# Editing a nanobody against LolA

The target was the outer membrane lipoprotein carrier protein LolA from Parvibaculum.

Target sequence: MRRALLVGLTVVPLALPAQAATCPMPDEIREEAVTRSFTQERHIEGMSRPLKSEGVLRAEDGRIAWHMLKPFDVETVITAEGITEAVDGGAPQPVSAGPANMGAGIARAAAALMRGQWTELETIFDVSPPVILESGEWKIMLTPVQERMKSVLGTIMVRGCEDVTHVEIGGESGDRQVIEFAPADVAP

Starting nanobody, numbered sequentially rather than by an antibody scheme: QVQLVESGGGLVQPGGSLRLSCAASRSLRSFLFMGWYRQAPGKERESVASHIRGEDDEYADSVKGRFTISRDNAKNTVYLQMNSLKPEDTAVYYCTTLAPSSIPSSWGQGTQVTVSS

Computed backbone of the complex, before any changes:
């Protein structure tokens, strides 16, 4: 440090707008157990309309469940042992070998953010500093650390205020996704 | 990721038929979307046929009435039946699928179809 100290008394105008009083920073968000409803739109190259789905995300104690309920029932469960899918309430089937599979990276990212699990998040992604939007929401960018995952997902944008509300993925595979999270309702 | 392997391409005369196959590494019952795309030399990749669970199949105008997408869930295989083939149908044909979770879409490596005298 060449000149540590005189500058320390500089009156820096608080550059942060009132957002510090209304939206917590993303590292202040923490829940032991998460349940959220989601809507998801997936934009596939060459299709005139996005594919739409709805469901529930649940996460606690090393278990993440991404449960699509519409247009049909598929529950994807992620644990240290791996990833399974259960279709229409049937028996879970393995999706891939190995517990560190990155196949559900967005579900892992969302769950980690909502639960305040930054160490887990940073094993998968390089996390940008937060930017405060004009709306008062914070925004972060997640860039996968593994090149194979980065080439498919690209950089992921996450927005929120008191909670994660919006995730946007622009992958090089032509599979672009927009996900909105909301408090879970008991319907369906 | 789902592994996809296309087969059934080849050389065929105009007016002929081919059936392309796409073998998937797991059950098709979990897929939200399955599609066939093609890319001719020097052209952009275009959608040819698509299946979205619970909806009518969709086709590009250039192939409507000649091509049919189908599947066999027992064999985990998606098909593209191509009839009345034209030289304009010459391309590499790709299969793709989309799982309902946040798992990225999968693509095969493609199979060449050549329609020539």
């Amino acid at each position: 440090m060449r000149r540590a100290l005189l500058v320390g008394l500089t009156v820096v105008p608080l550059a942060l707008p009132a957002q510090a009083a209304t939206c917590p920073m993303p590292d202040e968000i923490r829940e032991e157990a998460v349940t959220r409803s989601f809507t998801q739109e997936r934009h596939i190259e060459g299709m005139s309309r996005p594919l739409k789905s709805e469901g529930v995300l649940r996460a606690e104690d090393g278990r993440i469940a991404w449960h699509m309920l519409k247009p049909f029932d598929v529950e994807t469960v992620i644990t240290a042992e791996g990833i399974t899918e259960a279709v229409d309430g049937g028996a879970p089937q393995p999706v891939s070998a190995g517990p560190a599979n990155m196949g559900a990276g967005i579900a892992r990212a969302a769950a980690a953010l909502m639960r305040g699990q930054w160490t887990e998040l940073e094993t998968i992604f390089d996390v940008s500093p937060p930017v405060i939007l004009e709306s008062g929401e914070w925004k972060i960018m997640l860039t996968p650390v593994q090149e194979r995952m980065k080439s498919v997902l690209g950089t992921i944008m996450v927005r929120g205020c008191e909670d994660v509300t919006h995730v946007e993925i622009g992958g090089e595979s032509g599979d672009r996704q927009v996900i909105e999270f909301a408090p879970a309702d008991v319907a369906p | 990721q789902v592994q996809l392997v296309e087969s059934g391409g080849g050389l065929v005369q105009p007016g002929g038929s081919l059936r392309l196959s796409c073998a998937a590494s797991r059950s098709l019952r979990s897929f939200l979307f399955m599609g066939w795309y093609r890319q001719a030399p020097g052209k952009e990749r275009e959608s040819v046929a698509s299946h979205i669970r619970g909806e009518d199949d969709e086709y590009a105008d250039s192939v409507k009435g000649r091509f049919t997408i189908s599947r066999d869930n027992a064999k985990n295989t998606v098909y593209l039946q191509m009839n009345s083939l034209k030289p304009e149908d010459t391309a590499v044909y790709y299969c793709t699928t989309l799982a309902p979770s946040s798992i990225p879409s999968s693509w095969g490596q493609g199979t060449q179809v050549t329609v020539s005298s």

All structures and outcomes here were predicted rather than measured, and real binding may differ.

## Round 1: Ser30Ala/Arg53Tyr

Ser30Ala/Arg53Tyr, in CDR1 and CDR2, scored below the starting design, which remained the baseline. Ala30 could not make serine's hydrogen bond to target Glu85. Tyr53 lay against target Pro71 and Phe72 but gave up arginine's salt bridge to Asp88. The added ring contact apparently did not repay the lost polar bonds, though neither edit was tested alone.

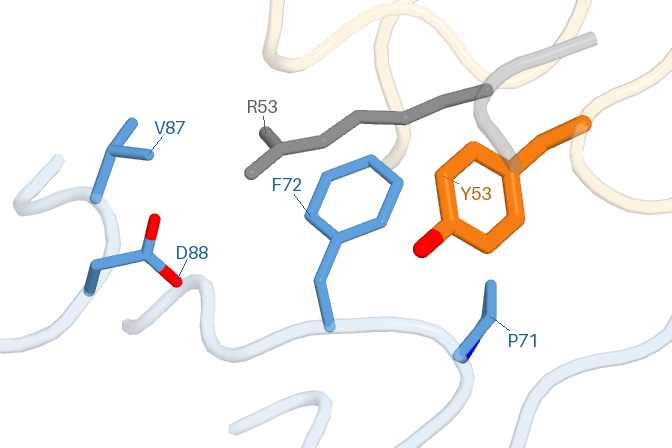
Arg53Tyr beside target Pro71, Phe72 and Asp88, with the old side chain gray, the new one orange and target residues blue. Dashes in these pictures mark polar contacts in a single prediction; some don't hold up in repeat predictions, and the text doesn't count them.

## Round 2: Leu98Gln/Ile103Leu

The CDR3 pair Leu98Gln/Ile103Leu scored level with the baseline and was not kept. Gln98 preserved leucine's packing against target Arg42 and Ile44 and also reached Leu51. Leu103 still touched target Gly103, while its backbone hydrogen bond to Arg42 gave way to one from binder Pro100. Side chains of similar size seemed to be tolerated here.

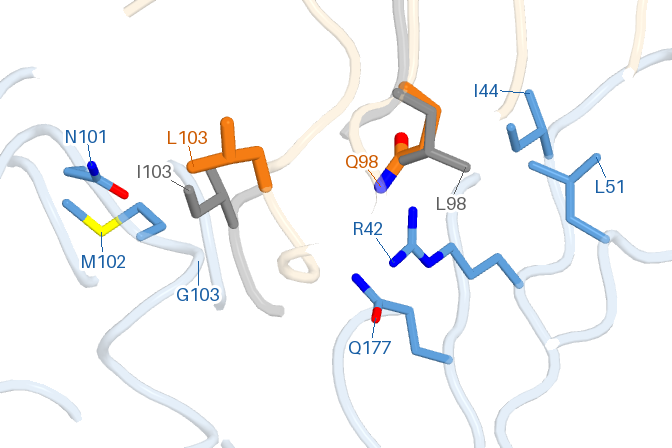
Ile103Leu and Leu98Gln with target Arg42, Ile44, Leu51 and Gly103.

## Round 3: Phe33Met/Pro100Asp

The predicted effect of Phe33Met/Pro100Asp was negative. In CDR1, Phe33 had covered target Ile44, Met47 and Leu51, whereas methionine missed Ile44. In CDR3, Asp100 retained proline's contacts with target Met68 and Val74 and gained a backbone bond to Arg42, but brought a negative charge close to Glu85. Thinner hydrophobic coverage, charge repulsion or both may have been responsible.

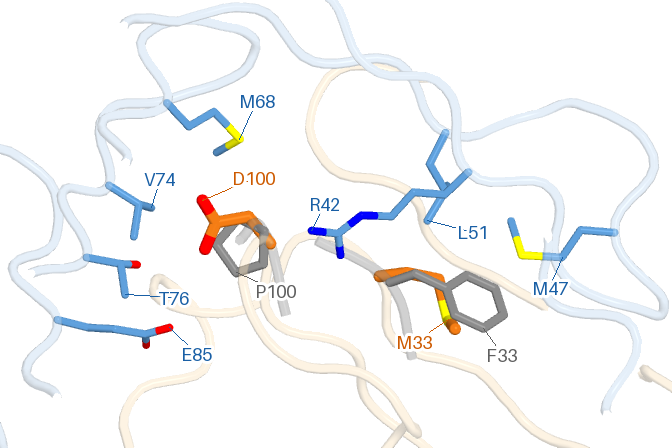
Pro100Asp and Phe33Met among target Met47, Leu51, Met68, Val74 and Glu85.

## Round 4: Arg29Ser/Arg53Thr

Arg29Ser/Arg53Thr underperformed the baseline in silico. Both arginines, one in CDR1 and one in CDR2, had formed salt bridges with target Asp88. Ser29 only grazed the target, and Thr53 kept just the packing against target Phe72. Leaving the acidic Asp88 without these positive partners was the likely cost.

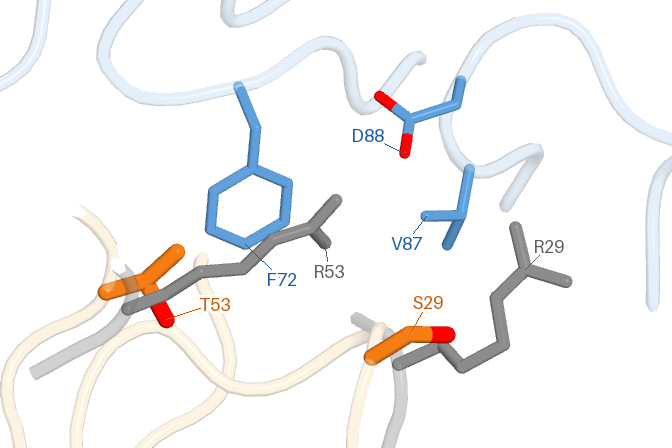
Arg53Thr and Arg29Ser near target Phe72, Val87 and Asp88.

## Round 5: Phe31Ile

The predicted effect of Phe31Ile in CDR1 was neutral, and the baseline stood. Old and new side chains alike made only glancing contact with target Phe72, suggesting that the binder's ring had contributed little to the interface.

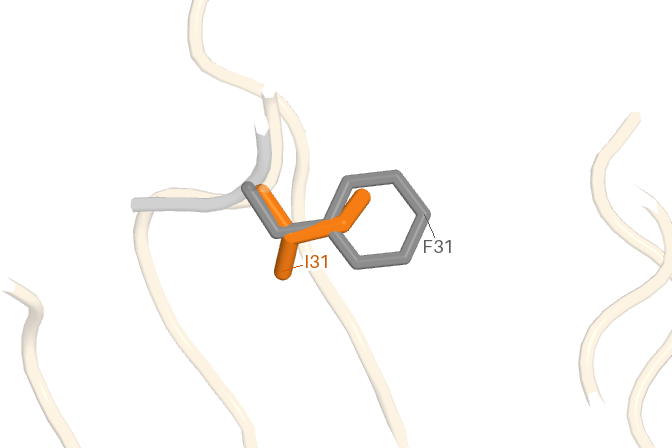
Phe31Ile, with no target residue near enough to be drawn.

## Round 6: Phe31Arg/Leu98Tyr

Phe31Arg/Leu98Tyr scored below the baseline. Position 31 stayed peripheral, while Tyr98 kept target Arg42 but exchanged Ile44 for Leu51. Despite some new contacts elsewhere, binder Arg26 lost its salt bridge to target Glu85, and binder Ala99 its backbone bond to target Arg42. The larger ring may have displaced CDR3, although the new charge at 31 could also have mattered.

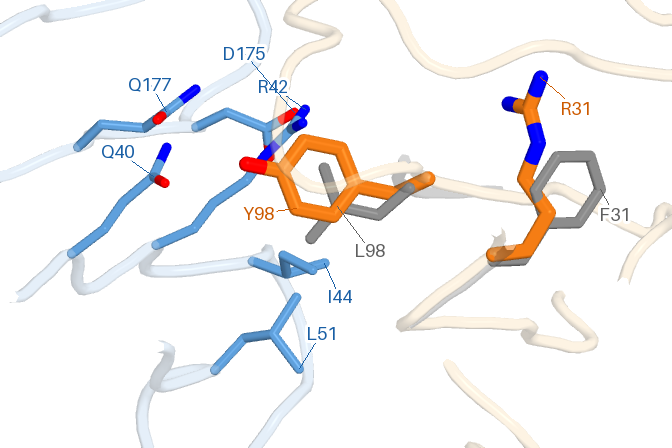
Leu98Tyr and Phe31Arg with target Arg42, Ile44 and Leu51.

## Round 7: Glu58Gln/Pro100Ile

For Glu58Gln/Pro100Ile, the predicted effect was negative. Neutralizing Glu58 in CDR2 removed its salt bridge to target Arg49. Ile100 added target Phe72 to proline's Met68 and Val74 contacts and gained a backbone bond to Arg42, while binder Ile103 lost its own. The missing charge pair was a plausible cause, as was the loss of proline's rigidity.

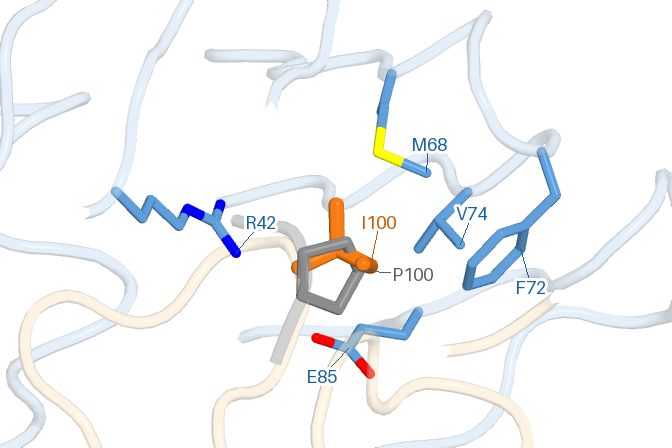
Pro100Ile among target Arg42, Met68, Phe72 and Val74.

## Round 8: Arg26Ala/Arg53Leu

Arg26Ala/Arg53Leu scored far below the baseline. Arg26 in CDR1 had paired with target Glu85 and rested against Val95, but alanine made no lasting contact. Leu53 held on to target Phe72 without the salt bridge to Asp88. Removing partners from both acidic residues at once probably explained the size of the drop.

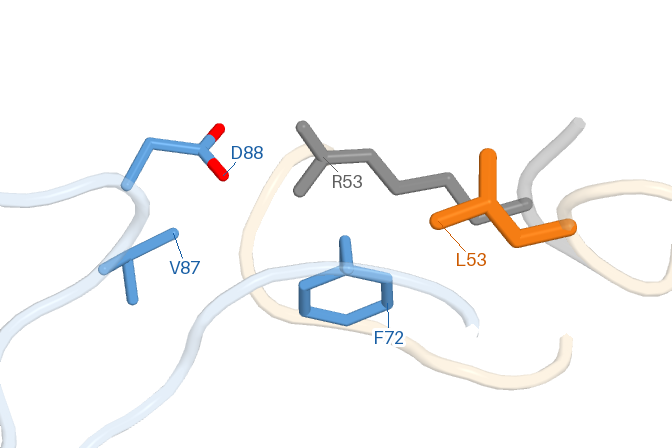
Arg53Leu next to target Phe72, Val87 and Asp88.

## Round 9: Leu32Tyr/Leu98Gly

Leu32Tyr/Leu98Gly underperformed in silico by a wide margin. Tyr32 in CDR1 extended leucine's contacts from target Leu51 and Pro71 to include Met68 and Phe72. Gly98, however, had no side chain to rest on target Arg42 and Ile44, and the binder's framework Tyr37 lost its hydrogen bond to the backbone of target Glu45. A cavity or a looser CDR3 could account for this, but the tyrosine's share was not separated out.

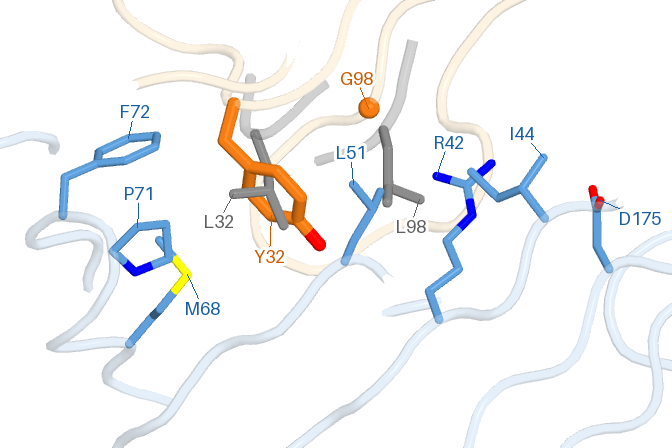
Leu32Tyr and Leu98Gly with target Arg42, Ile44, Leu51, Met68, Pro71 and Phe72.

## Round 10: Ser30Thr/Ile103Met

Ser30Thr/Ile103Met roughly matched the baseline and was set aside. Thr30 lost serine's hydrogen bond to target Glu85, though binder Ser101 picked one up. Met103 only brushed the target, giving up the Gly103 packing and the backbone bond to Arg42. The lost contacts appeared to be dispensable or replaceable.

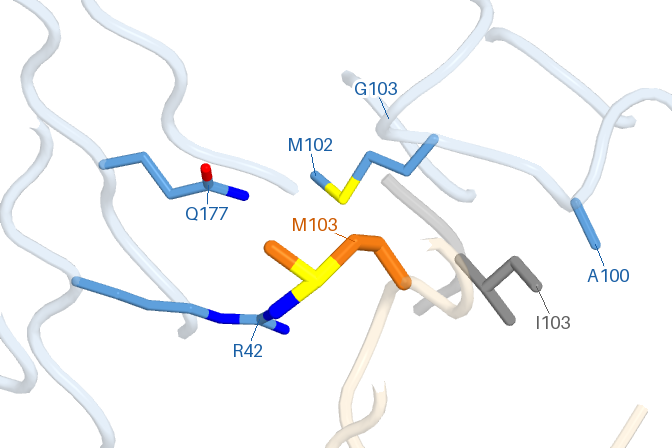
Ile103Met near target Arg42, Met102 and Gly103, with the old binder superimposed on the new pose.

## Round 11: Pro104Phe

Pro104Phe in CDR3 outperformed the starting design in silico and became the baseline. Proline had packed only against target Val152, while phenylalanine reached Asp175 as well. The loop also adjusted: binder Ile103 met target Ile106, and backbone bonds to target Arg42 now came from binder Pro100 and Ser102 in place of Ile103. The gain belonged to this edit alone, probably through a larger hydrophobic surface, a freer backbone or both.

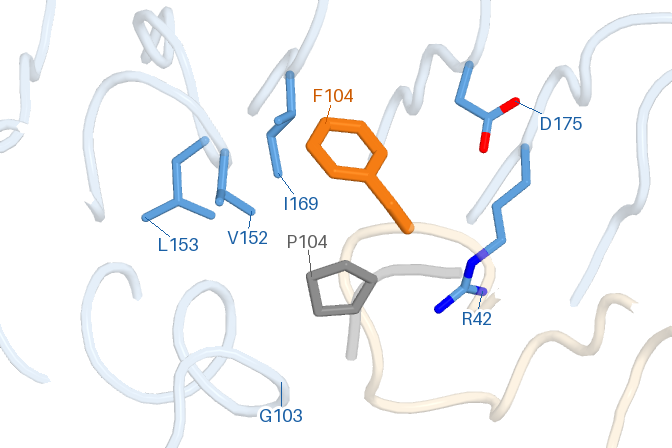
Pro104Phe among target Val152, Leu153, Ile169 and Asp175.

## Round 12: Ser30Thr

On its own, Ser30Thr scored on a par with the new baseline and was not kept. It traded the hydrogen bond to target Glu85 for packing against Val87, which threonine's extra methyl group may have helped make an even exchange.

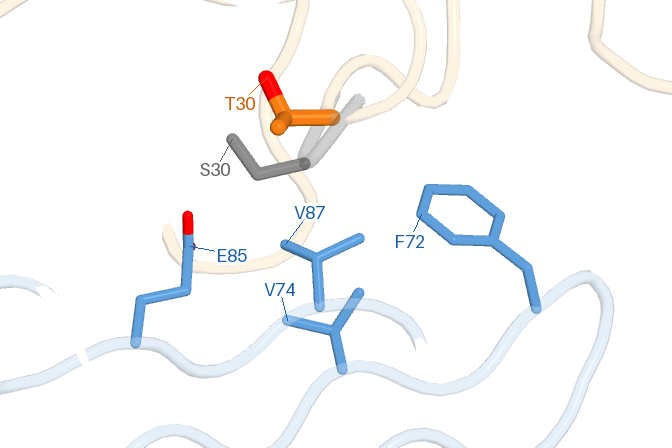
Ser30Thr beside target Val74, Glu85 and Val87.

## Round 13: Ser30Tyr

Ser30Tyr had a neutral predicted effect, leaving the baseline unchanged. Tyrosine preserved the hydrogen bond to target Glu85 and added packing against Glu85 and Val87. Elsewhere, the binder's framework Arg45 lost a salt bridge to target Glu45. There seemed to be room for a ring at position 30, but no net reward.

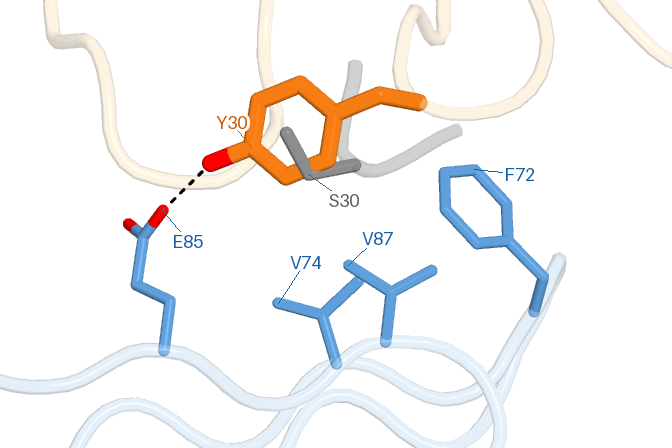
Ser30Tyr with target Phe72, Glu85 and Val87.

## Round 14: Arg29Lys

Arg29Lys scored about the same as the baseline and was not adopted. In this baseline's model, Arg29 no longer bridged to target Asp88 and merely skimmed Phe72 and Val87. Lysine did likewise, consistent with a charge-preserving swap at a lightly engaged position.

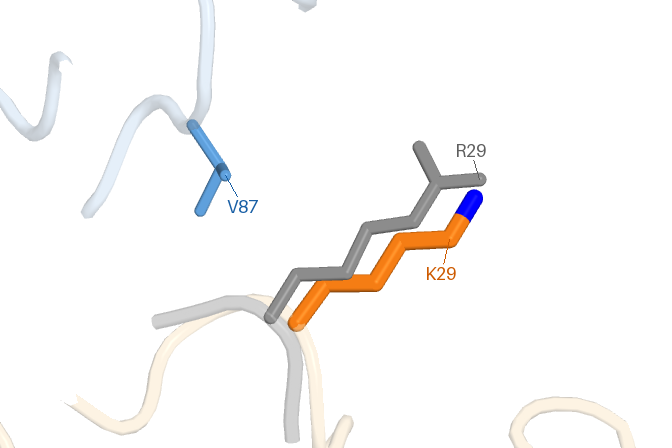
Arg29Lys near target Val87.

## Round 15: Ile52Tyr/Ser101Asp

Ile52Tyr/Ser101Asp underperformed the baseline in silico. Tyr52 in CDR2 added target Arg49 to isoleucine's Met47 and Leu51 contacts. Asp101 in CDR3 stayed against target Thr76 and gained a hydrogen bond to the Ala104 backbone, while the binder's framework Ser47 left target Gly46. These changes, mostly gains, did not explain the result. Crowding by the ring or partial burial of the new charge remained possibilities.

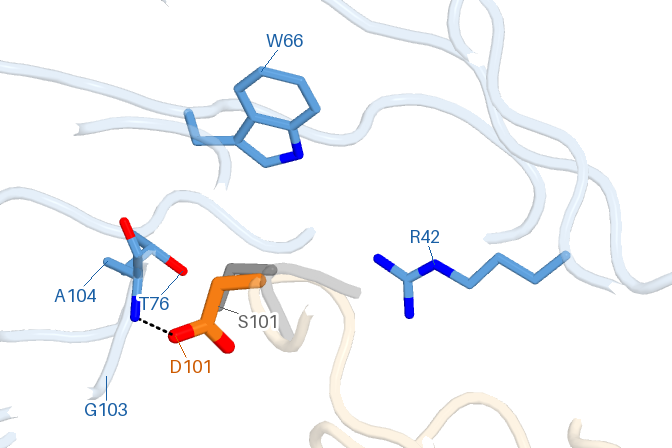
Ser101Asp among target Trp66, Thr76 and Ala104.

## Round 16: Ser102Glu/Ile103Pro

The predicted effect of Ser102Glu/Ile103Pro was positive, and both edits joined the baseline. Glu102 kept serine's backbone bond to target Arg42. Ile103 had by then been lying against target Gly105, Ile106, Leu153 and Ile169; proline retained only Leu153, along with the backbone bond to Gln177. Its neighbor, binder Phe104, gained contacts with target Gly170 and Arg176. Proline may have held the loop in a shape that seated that ring better, but the glutamate could also have contributed.

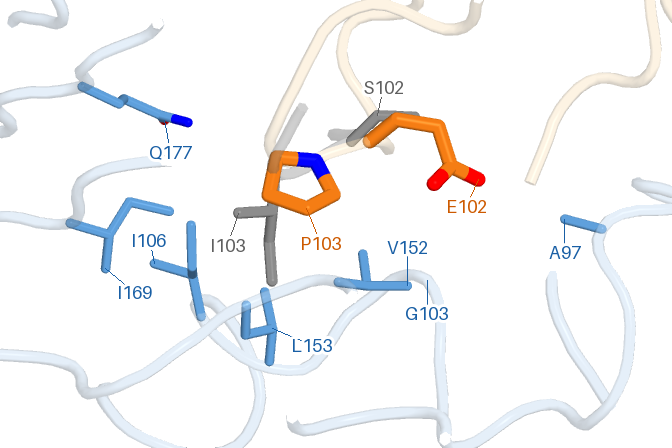
Ile103Pro and Ser102Glu with target Ile106, Leu153, Ile169 and Gln177.

## Round 17: Phe104Leu/Ser105Thr

Phe104Leu/Ser105Thr scored above the baseline and was carried forward. Leu104 kept target Val152, Leu153, Ile169 and Asp175 while releasing Gly170, Gly171 and Arg176. Thr105 preserved serine's hydrogen bond to target Asp175 and added packing against Ile44, a contact that binder Leu98 lost. Binder Arg29 also regained its salt bridge to target Asp88. Leucine seemed sufficient for the hydrophobic patch, and threonine offered both a hydroxyl and a methyl group, though the credit could not be divided.

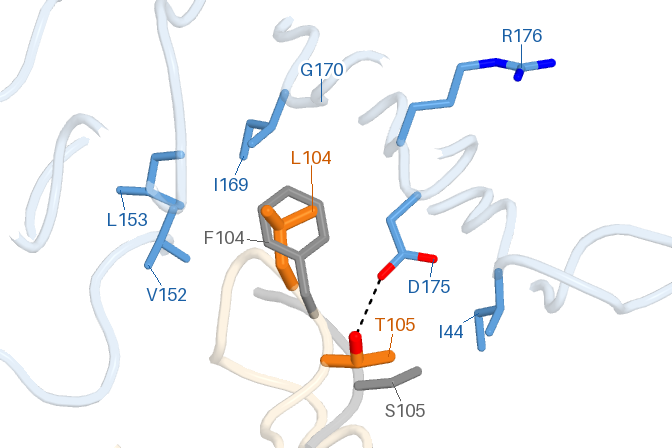
Phe104Leu and Ser105Thr among target Ile44, Val152, Leu153, Ile169 and Asp175.

## Final design: Ser102Glu/Ile103Pro/Pro104Leu/Ser105Thr

The best design came from round 17. It scored far above the start and had a confidently predicted interface, with all its edits in one stretch of CDR3.

Final sequence: QVQLVESGGGLVQPGGSLRLSCAASRSLRSFLFMGWYRQAPGKERESVASHIRGEDDEYADSVKGRFTISRDNAKNTVYLQMNSLKPEDTAVYYCTTLAPSEPLTSWGQGTQVTVSS

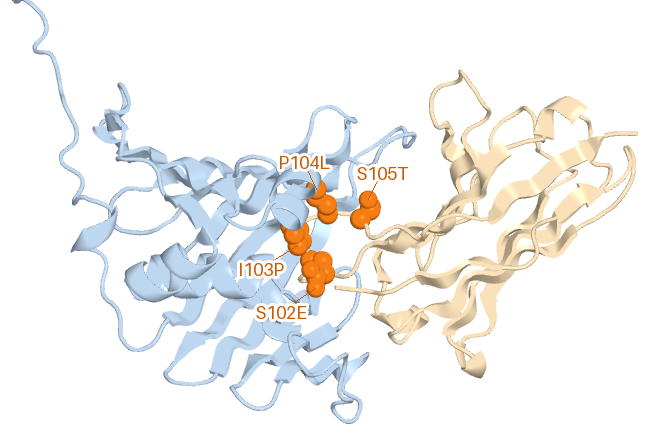
The final complex, with the target pale blue, the binder pale orange and side chains that differ from the start as orange spheres.

## What the predictions favored

In CDR3, the predictions favored a sizable hydrophobic side chain at binder position 104, facing target Val152, Leu153 and Ile169. Phenylalanine outscored proline, and leucine did better still when paired with Thr105, which linked target Asp175 and Ile44. The preferred loop also carried Glu102 and Pro103 and offered backbone hydrogen bonds to target Arg42 and Gln177.

Elsewhere, they favored the original chemistry. Binder Arg26 and Arg53 supplied positive charge for target Glu85 and Asp88. An acidic CDR2 residue met target Arg49: Glu58 at first and Glu55 in the final model. Hydrophobic Phe33 and Ile52 covered the target's Ile44, Met47 and Leu51 patch, Leu32 and Pro100 sat around target Met68, and position 98 suited a medium-sized side chain against target Arg42. Binder positions 29, 30 and 31 tolerated the single edits tried, without benefit.

The changes to avoid, all inferred from paired edits, were removing those salt bridges, placing aspartate at binder position 100 or 101, and putting glycine or tyrosine at 98. Extra contacts alone did not ensure better predicted binding: designs with tyrosine at 32, 52 or 53 touched more of the target at those positions and still scored below the baseline.